# Side-chain replacements in a minibinder for a thioredoxin-like protein

The target is a thioredoxin-like fold domain-containing protein from a Chloroflexota bacterium.

Target sequence: MIQIKILSYKSPQRYAVRRTLTAAQNELQKTCPAMAVEVSEVKQLSEMLTYTPVVILPSLVINEKLVCIGRFPRKDEVITWLQEAMTRQD

Starting binder sequence: DNSEIKNPKARRRVIRVLRRLIRVAKKNPKDIKKVKRAASKHLKRLVRKLRKKFPKLAHTLAGMLNTINMFDSVKDIKTLLQGALKAVQ

Modelled complex:
């Protein structure tokens, strides 16, 4: 199970990030049907601080790794990060 | 980004601004507009001073200002600033 956490506080930016994640998941699901992903949102600063001492939003955490800092991810980046995460689970 | 903060003058300037903003947040716990104005003033000035020699640090500080502007409580702004200060020290 790949764990994705969106660090966005209460910002509507979290919805745009979710749409990009969904698009990447849908594309990868076609070739990787066993891929299992859980997406959650981190809205409290105290939890964000467990991932990084310097919080810059929006950010993305995949399997405890901060992969995207202070910007929106691109779909192609998410696909790459998910492929890397699946390799480590094998 | 981490290598640029190792420079003693850049690090000292960042610490001074963070401490000042934490003080503003402590003195104005109910006035988020005043805290955000102070953050904008001091962080924009710091970004301009650092941009030529320390462009990655300046980018990080600009991102921090943008994040502060998303927050809806002075408590969260203060907590963010305190975390950044601890990381730099």
């Amino acid at each position: 199970m790949i764990q994705i956490k969106i660090l966005s506080y209460k910002s509507p930016q979290r919805y745009a990030v979710r749409r990009t994640l969904t698009a990447a998941q849908n594309e990868l699901q076609k070739t990787c049907p066993a891929m299992a992903v859980e997406v959650s949102e981190v809205k409290q600063l105290s939890e964000m601080l467990t991932y990084t001492p310097v919080v810059i939003l929006p950010s993305l955490v995949i399997n405890e790794k901060l992969v995207c800092i202070g910007r929106f991810p691109r779909k192609d980046e998410v696909i790459t990060w998910l492929q890397e995460a699946m390799t480590r689970q094998d | 980004d981490n290598s640029e903060i190792k420079n003693p003058k850049a690090r000292r300037r960042v610490i001074r601004v963070l401490r000042r903003l934490i003080r503003v947040a402590k003195k104005n716990p109910k006035d988020i507009k005043k805290v955000k104005r102070a953050a904008s003033k001091h962080l924009k000035r710091l970004v301009r001073k650092l941009r030529k020699k320390f462009p990655k640090l300046a980018h990080t500080l600009a991102g921090m200002l943008n994040t502060i502007n998303m927050f809806d409580s002075v408590k969260d702004i203060k907590t963010l600033l305190q975390g950044a200060l601890k990381a730099v020290q």

All structures and binding effects described here are computed, and none has been measured.

## T67I, F71E and A87L

In the starting binder, T67 of helix 3 lies against the target's I56 and L57 and hydrogen bonds to the L57 backbone. The binder's loop residue F71 meets target Y9 and L45, while A87 of helix 4 rests on target P53. The sequence containing T67I, F71E and A87L is predicted to bind far more loosely, and no reliable complex emerges. Removing a hydroxyl and placing a charge beside hydrophobic residues are both plausible costs, though the replacements cannot be judged separately. The starting design remains the parent sequence.

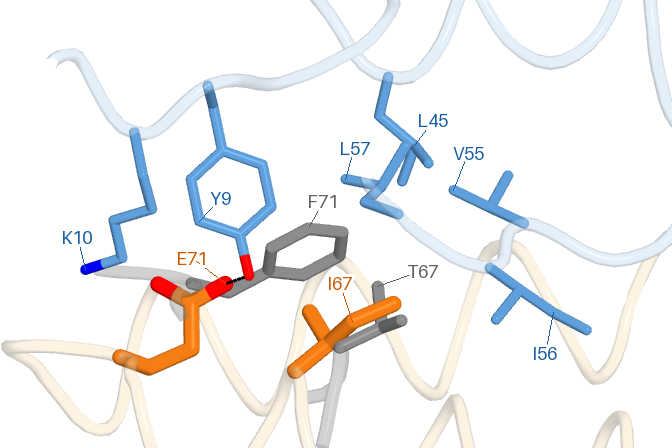
T67I and F71E near target Y9, L45, I56 and L57, with old side chains in gray, new ones in orange and target residues in blue. Here and below, any dashes link polar atoms that lie close in one sampled model; the text follows the consensus of the predictions, so the two can differ.

## T79I

T79, in binder helix 4, touches the target's L45. Against the target, T79I makes for an essentially unchanged binder in the predictions. Isoleucine keeps the same contact, which suggests that either branched side chain serves and that the hydroxyl matters little. The replacement is not retained.

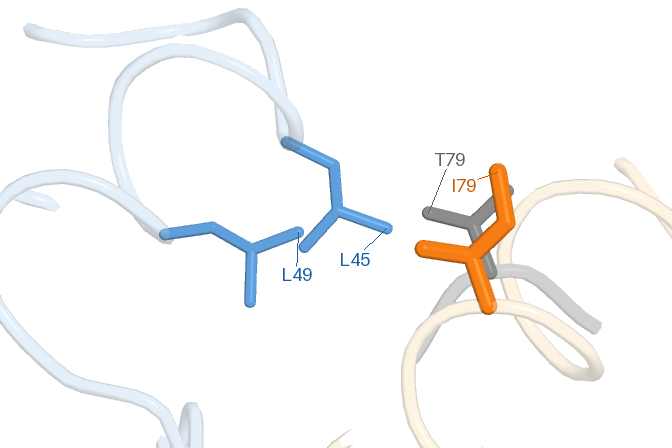
T79I beside target L45 and L49.

## M70D and G83S

M70, in binder helix 3, contacts the target's Q13 and L57, and G83 in helix 4 only grazes target P53. The model suggests that M70D and G83S leave affinity higher than before. D70 forms a salt bridge with target K10, and S83 hydrogen bonds to the P53 backbone. These gains apparently outweigh the loss of the bridge from binder D72 to K10 and the hydrogen bond from binder D76 to target Y9, although the share of each replacement is unknown. This mutant becomes the parent sequence.

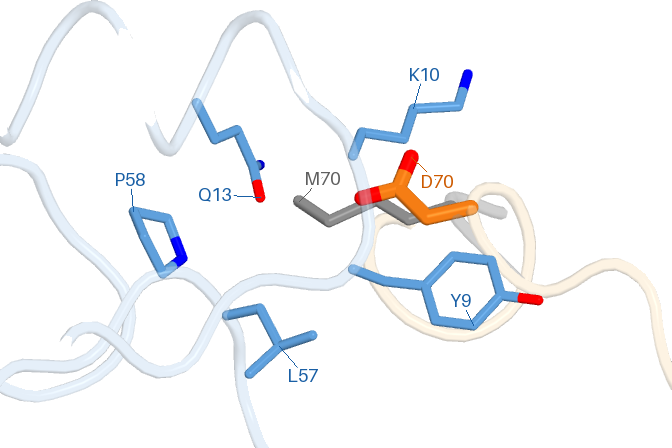
M70D among target Y9, K10, Q13 and L57.

## D72E

The binder's loop residue D72 lies against target Y9 and hydrogen bonds to it. The sequence containing D72E is predicted to bind more loosely. Glutamate still touches Y9 but loses the hydrogen bond. Since the charge is the same, the extra methylene probably carries the carboxylate out of position. D72 is kept.

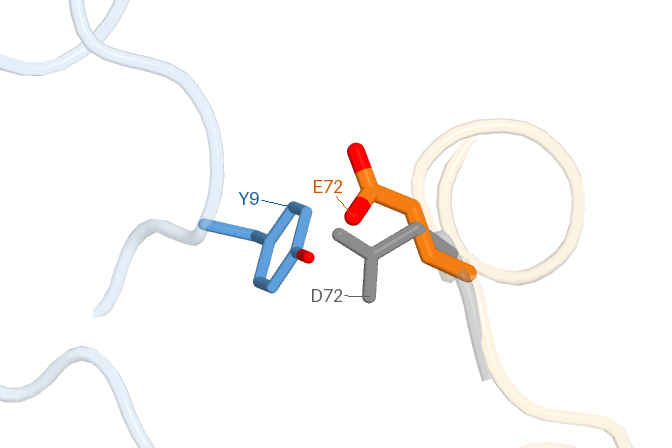
D72E next to target Y9.

## D1S, M64F and F71L

The binder's N-terminal D1 has no persistent target contact, and M64 in helix 3 brushes target V54 and I56. Binder F71 now meets target Y9, L45 and L57. Together, D1S, M64F and F71L make for a better predicted binder.

S1 makes no lasting contact either, F64 settles against V54, and L71 touches only Y9. The binder's T67 shifts its contact and backbone hydrogen bond from L57 to target V55, and its L80 gains contact with L45. Binder D70 no longer lies against target K10, though their salt bridge persists. A smaller residue at 71 and a larger one at 64 may let the helices seat better, but neither is tested alone here. All three replacements enter the parent sequence.

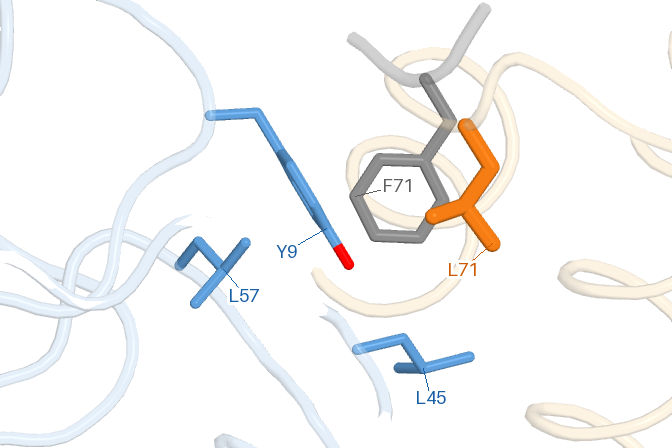
F71L with target Y9, L45 and L57.

## G63S, L80Q and A87W

G63, in binder helix 3, is at the margin of target I56. In helix 4, L80 contacts target L45 and V55, and A87 contacts target P53. The model suggests that G63S, L80Q and A87W leave affinity far lower than before.

S63 skims target I56 and G70, Q80 adds a hydrogen bond to the V55 backbone, and W87 reaches target V54 as well as P53. Binder F64 and T67 gain contact with I56 while binder T60 loses it, and the T67 hydrogen bond returns from V55 to target L57. The added contacts do not explain the decline, which may reflect a polar amide in a hydrophobic site or the bulk of tryptophan. The mutant is discarded.

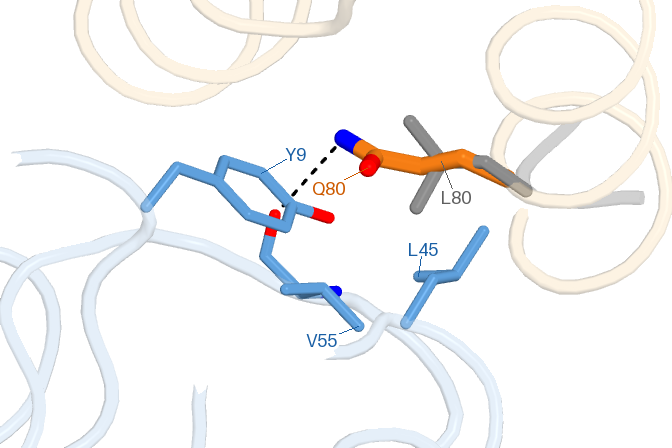
L80Q near target Y9, L45 and V55.

## D70Y and L71V

Binder D70 touches target Y9 and forms the salt bridge with target K10, while binder L71 also touches Y9. The sequence containing D70Y and L71V is expected to bind more loosely. Y70 lies against target S11 and L57, V71 stays on Y9, and binder T67 regains contact with L57. Losing the charge pair is a likely cost, although a contribution from valine cannot be excluded. The parent sequence stands.

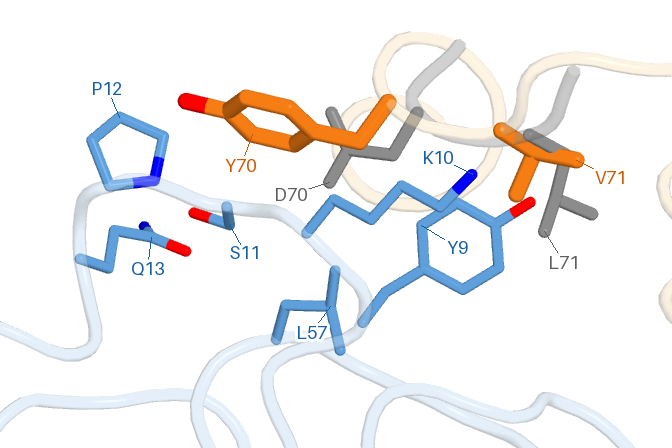
D70Y and L71V with target Y9, K10, S11 and L57.

## A84I

A84, in binder helix 4, makes only glancing contact with target P53 and V54. Against the target, A84I makes for a far worse predicted binder. Despite its size, isoleucine merely brushes P53 and loses V54. There may be too little room for a branched side chain where the helix passes this target loop. Alanine is retained.

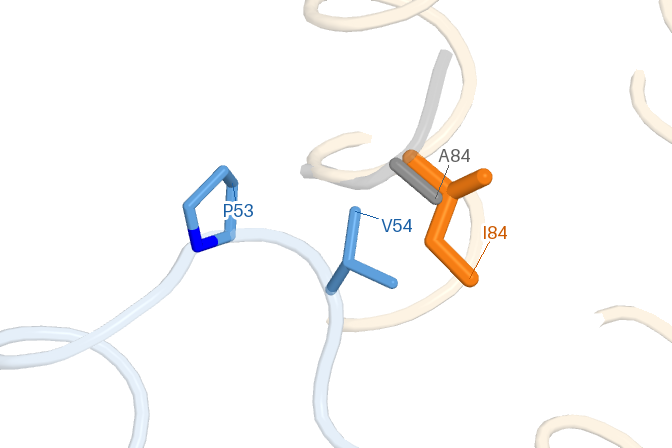
A84I facing target P53 and V54.

## L80A and A84S

Binder L80 spans target L45 and V55, and binder A84 sits at the edge of target P53 and V54. The model suggests that L80A and A84S leave affinity lower than before. A80 reaches only L45, S84 keeps the same faint contacts, and binder F64 loses V54. Thinner hydrophobic packing or the new hydroxyl could be responsible. Neither replacement is carried forward.

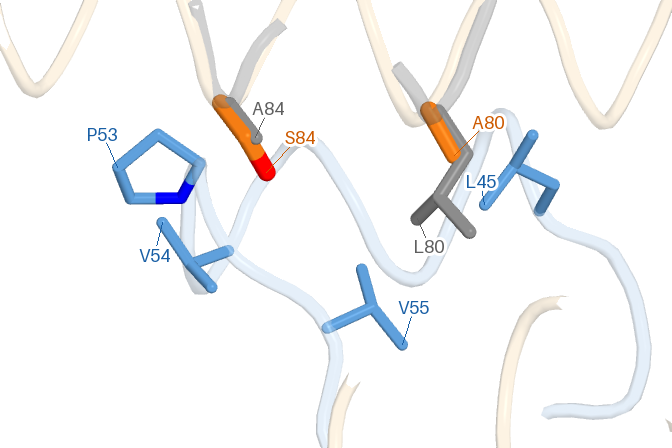
L80A and A84S opposite target L45, P53, V54 and V55.

## T79V and A87G

In binder helix 4, T79 contacts target L45 and A87 contacts target P53. The sequence containing T79V and A87G is predicted to bind more loosely. V79 still meets L45, but G87 only grazes P53, and a hydrogen bond appears between the backbones of binder A84 and P53. Because isoleucine is tolerated at 79, suspicion falls on glycine, which removes a methyl contact and tends to destabilize helices. The parent sequence is unchanged.

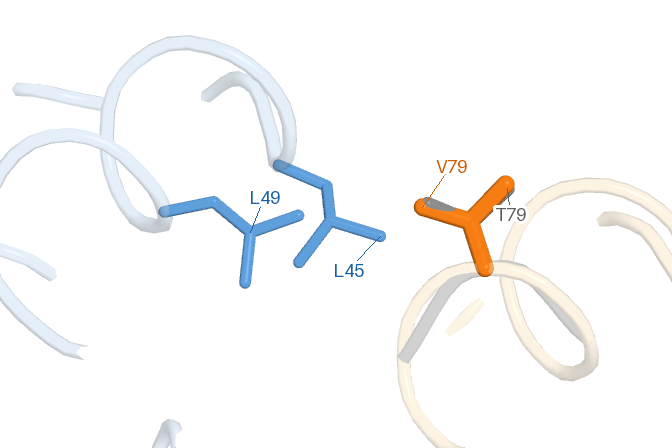
T79V beside target L45 and L49.

## G63L

Binder G63 has no side chain and only marginal contact with target I56. Against the target, G63L makes for a binder of about the same predicted strength. Leucine rests against the target's I56 and G70, so there appears to be room here, but filling it brings no evident benefit. Glycine stays.

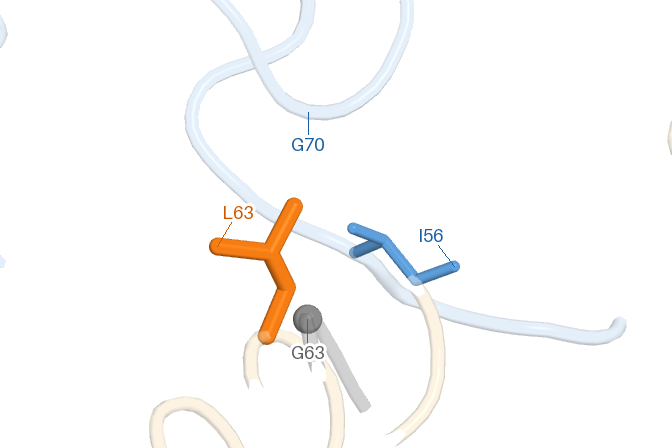
G63L with target I56 and G70.

## D76E and L80F

D76, in binder helix 4, lies against target L45, and binder L80 contacts both L45 and target V55. The model suggests that D76E and L80F leave affinity far lower than before. E76 hardly reaches L45 and F80 keeps only V55, while binder F64 gains target I56. Both larger side chains thus make less contact with L45, which may account for the decline. The mutant is set aside.

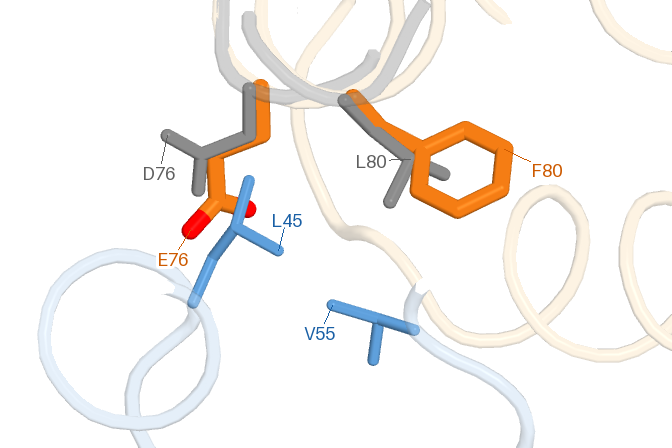
D76E and L80F near target L45 and V55.

## S1D, S83G and A84F

Binder S1 has no lasting target contact, S83 hydrogen bonds to the backbone of target P53, and A84 skims P53 and target V54. The sequence containing S1D, S83G and A84F is predicted to bind far more loosely. D1 brushes target I69, G83 loses the hydrogen bond, and F84 contacts V54 while binder F64 loses it. The missing bond and crowding at 84, as suspected for isoleucine, could both contribute. None of the three is kept.

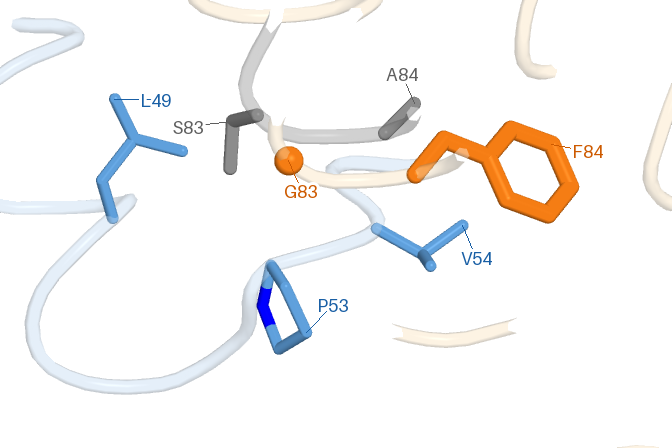
S83G and A84F near target L49, P53 and V54.

## T67I, L71K and D76P

Binder T67 contacts target V55 and hydrogen bonds to its backbone. The binder's L71 and D76 meet target Y9 and L45, respectively. Together, T67I, L71K and D76P make for a far worse predicted binder, with no dependable arrangement on the target. Like the first mutant, this one lacks the hydroxyl at 67 and has a charge at 71, and proline may also distort helix 4. The causes cannot be separated, and the parent sequence stands.

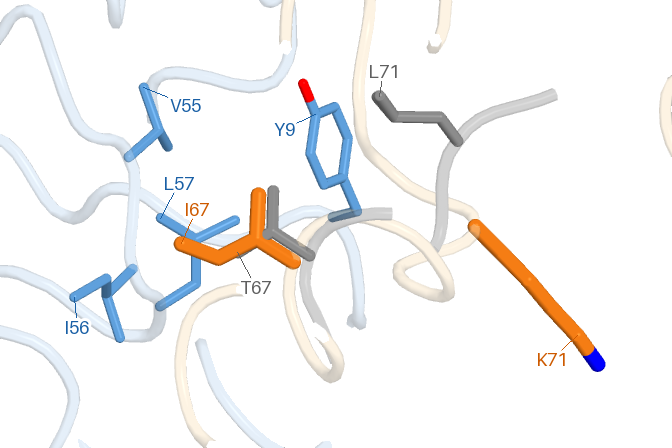
T67I and L71K, superimposed on the pose of the parent sequence, with target Y9, V55, I56 and L57.

## L80W and A87R

Binder L80 lies against target L45 and V55, and binder A87 against target P53. The model suggests that L80W and A87R leave affinity far lower than before. W80 keeps both contacts and hydrogen bonds to the V55 backbone, while R87 touches P53 and target V54. Binder F64 gains target I56 as T60 loses it, and binder D70 regains close contact with target K10. These contacts offer no clear explanation, although two bulky residues may seat helix 4 poorly. Both replacements are dropped.

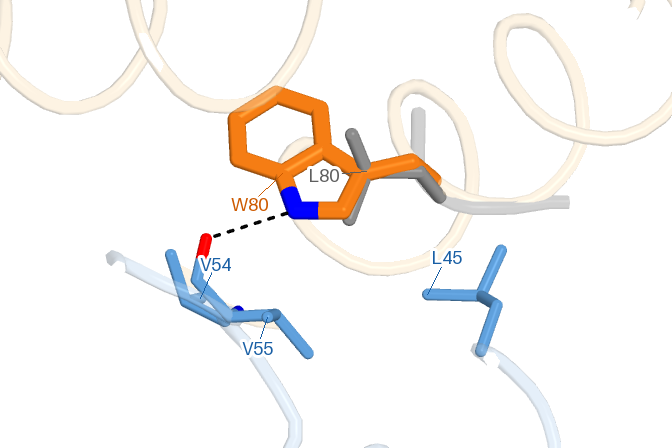
L80W with target L45, V54 and V55.

## A84S

Binder A84, which lightly touches target P53 and V54, is here replaced by serine alone. The sequence containing A84S is predicted to bind more loosely. The contacts are unchanged, but an unpaired hydroxyl beside nonpolar residues, or serine's lower helix propensity, could be the cause. A84S may therefore account for the earlier result with L80A, leaving the cost of that replacement uncertain. A84 is kept.

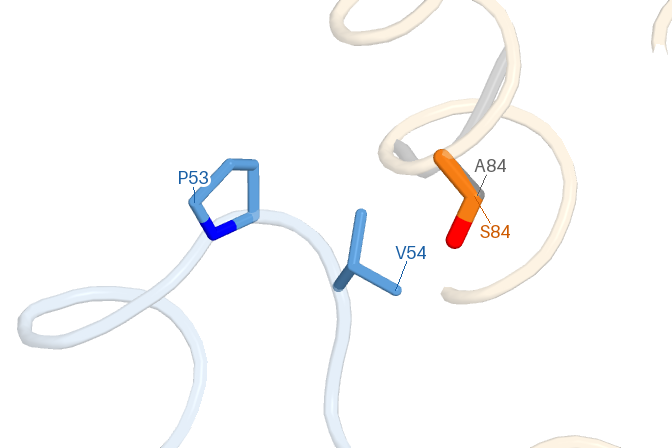
A84S facing target P53 and V54.

## T60M and D76M

T60, in binder helix 3, contacts target I56, and binder D76 contacts target L45. Against the target, T60M and D76M make for a worse predicted binder. M60 keeps I56, and M76 touches target Y9 as well as L45. Binder F64 gains I56, and binder T67 regains its contact and backbone hydrogen bond with target L57. These gains leave the result unexplained, though the loss of the carboxylate at 76 may matter. The parent sequence is retained.

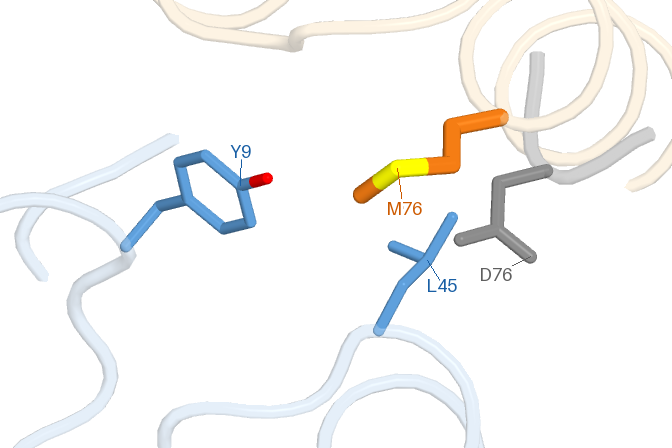
D76M near target Y9 and L45.

## D76S

Binder D76, resting against target L45, is next replaced by serine. The model suggests that D76S leaves affinity far lower than before. The shorter side chain scarcely reaches L45. Since mutants with glutamate, proline or methionine here also fare worse, albeit alongside other replacements, the position probably favors the particular length and charge of aspartate. D76 stays.

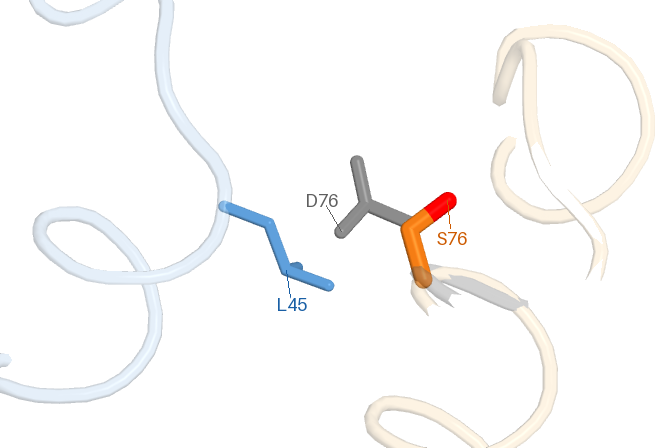
D76S beside target L45.

## L71A

The binder's loop residue L71 touches only target Y9. The sequence containing L71A is predicted to bind more tightly. Alanine keeps the Y9 contact while the surrounding interface shifts. Binder F64 moves from target V54 to I56, and binder T67 regains contact with target L57, moving its hydrogen bond from the V55 backbone to that of L57. Binder D70 loses its salt bridge with target K10, so that pair appears dispensable in this setting.

Similar shifts at F64 and T67 occur in mutants that fare worse, so they cannot alone explain the gain. A methyl group may simply fit beside Y9 with less strain. This mutant becomes the parent sequence.

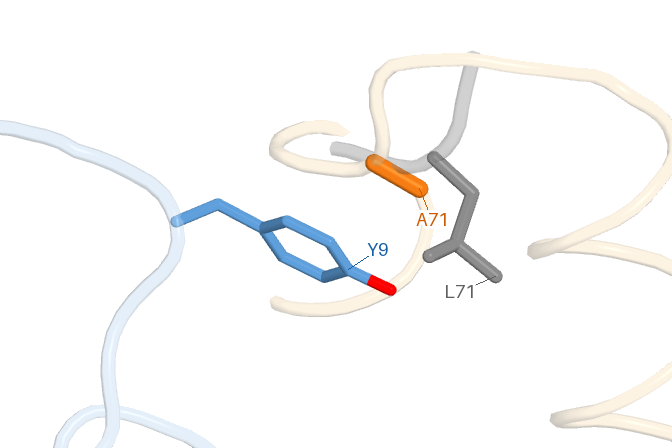
L71A next to target Y9.

## The resulting design and what the target favors

The best design overall carries D1S, M64F, M70D, F71A and G83S. It is predicted to bind far better than the starting design, and its interface is modelled with confidence.

Final binder sequence: SNSEIKNPKARRRVIRVLRRLIRVAKKNPKDIKKVKRAASKHLKRLVRKLRKKFPKLAHTLAGFLNTINDADSVKDIKTLLQSALKAVQ

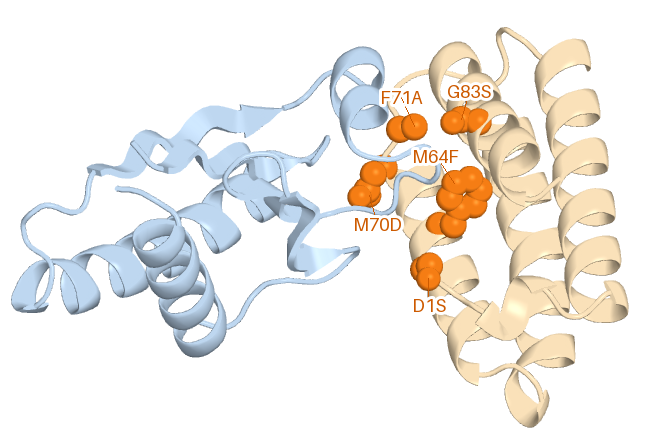
The final complex, with the target in pale blue, the binder in pale orange and side chains that differ from the start as orange spheres.

The predictions favor a binder that covers the target loop from P53 to L57 with hydrophobic contacts and bonds to its backbone through small hydroxyl side chains. In binder helix 3, T60 and F64 cover target I56, while T67 meets target V55 and L57 and hydrogen bonds to the L57 backbone. In helix 4, S83 bonds to the P53 backbone and A87 rests on that proline. Support for these choices comes from mutants with several replacements, so their individual weights are uncertain.

Around target Y9, K10, Q13 and L45, the predictions favor short side chains. Binder D76 contacts Y9 and L45 and, in the final design, again hydrogen bonds to Y9. Binder D70 lies against Y9 and K10 and hydrogen bonds to Q13. Alanine is preferred to leucine at 71, and aspartate to glutamate at 72, although D72 is not among the final contacts. Binder L80 spans target L45 and V55, and either threonine or isoleucine serves at 79.

The clearest replacements to avoid are serine at 76 and isoleucine or serine at 84, where alanine is favored. With less certainty, the predictions also argue against a charge at 71, loss of the hydroxyl at 67, bulky residues at 80 and 87, and glycine at 87. Added contacts, as with leucine at 63, do not by themselves raise predicted affinity for this target.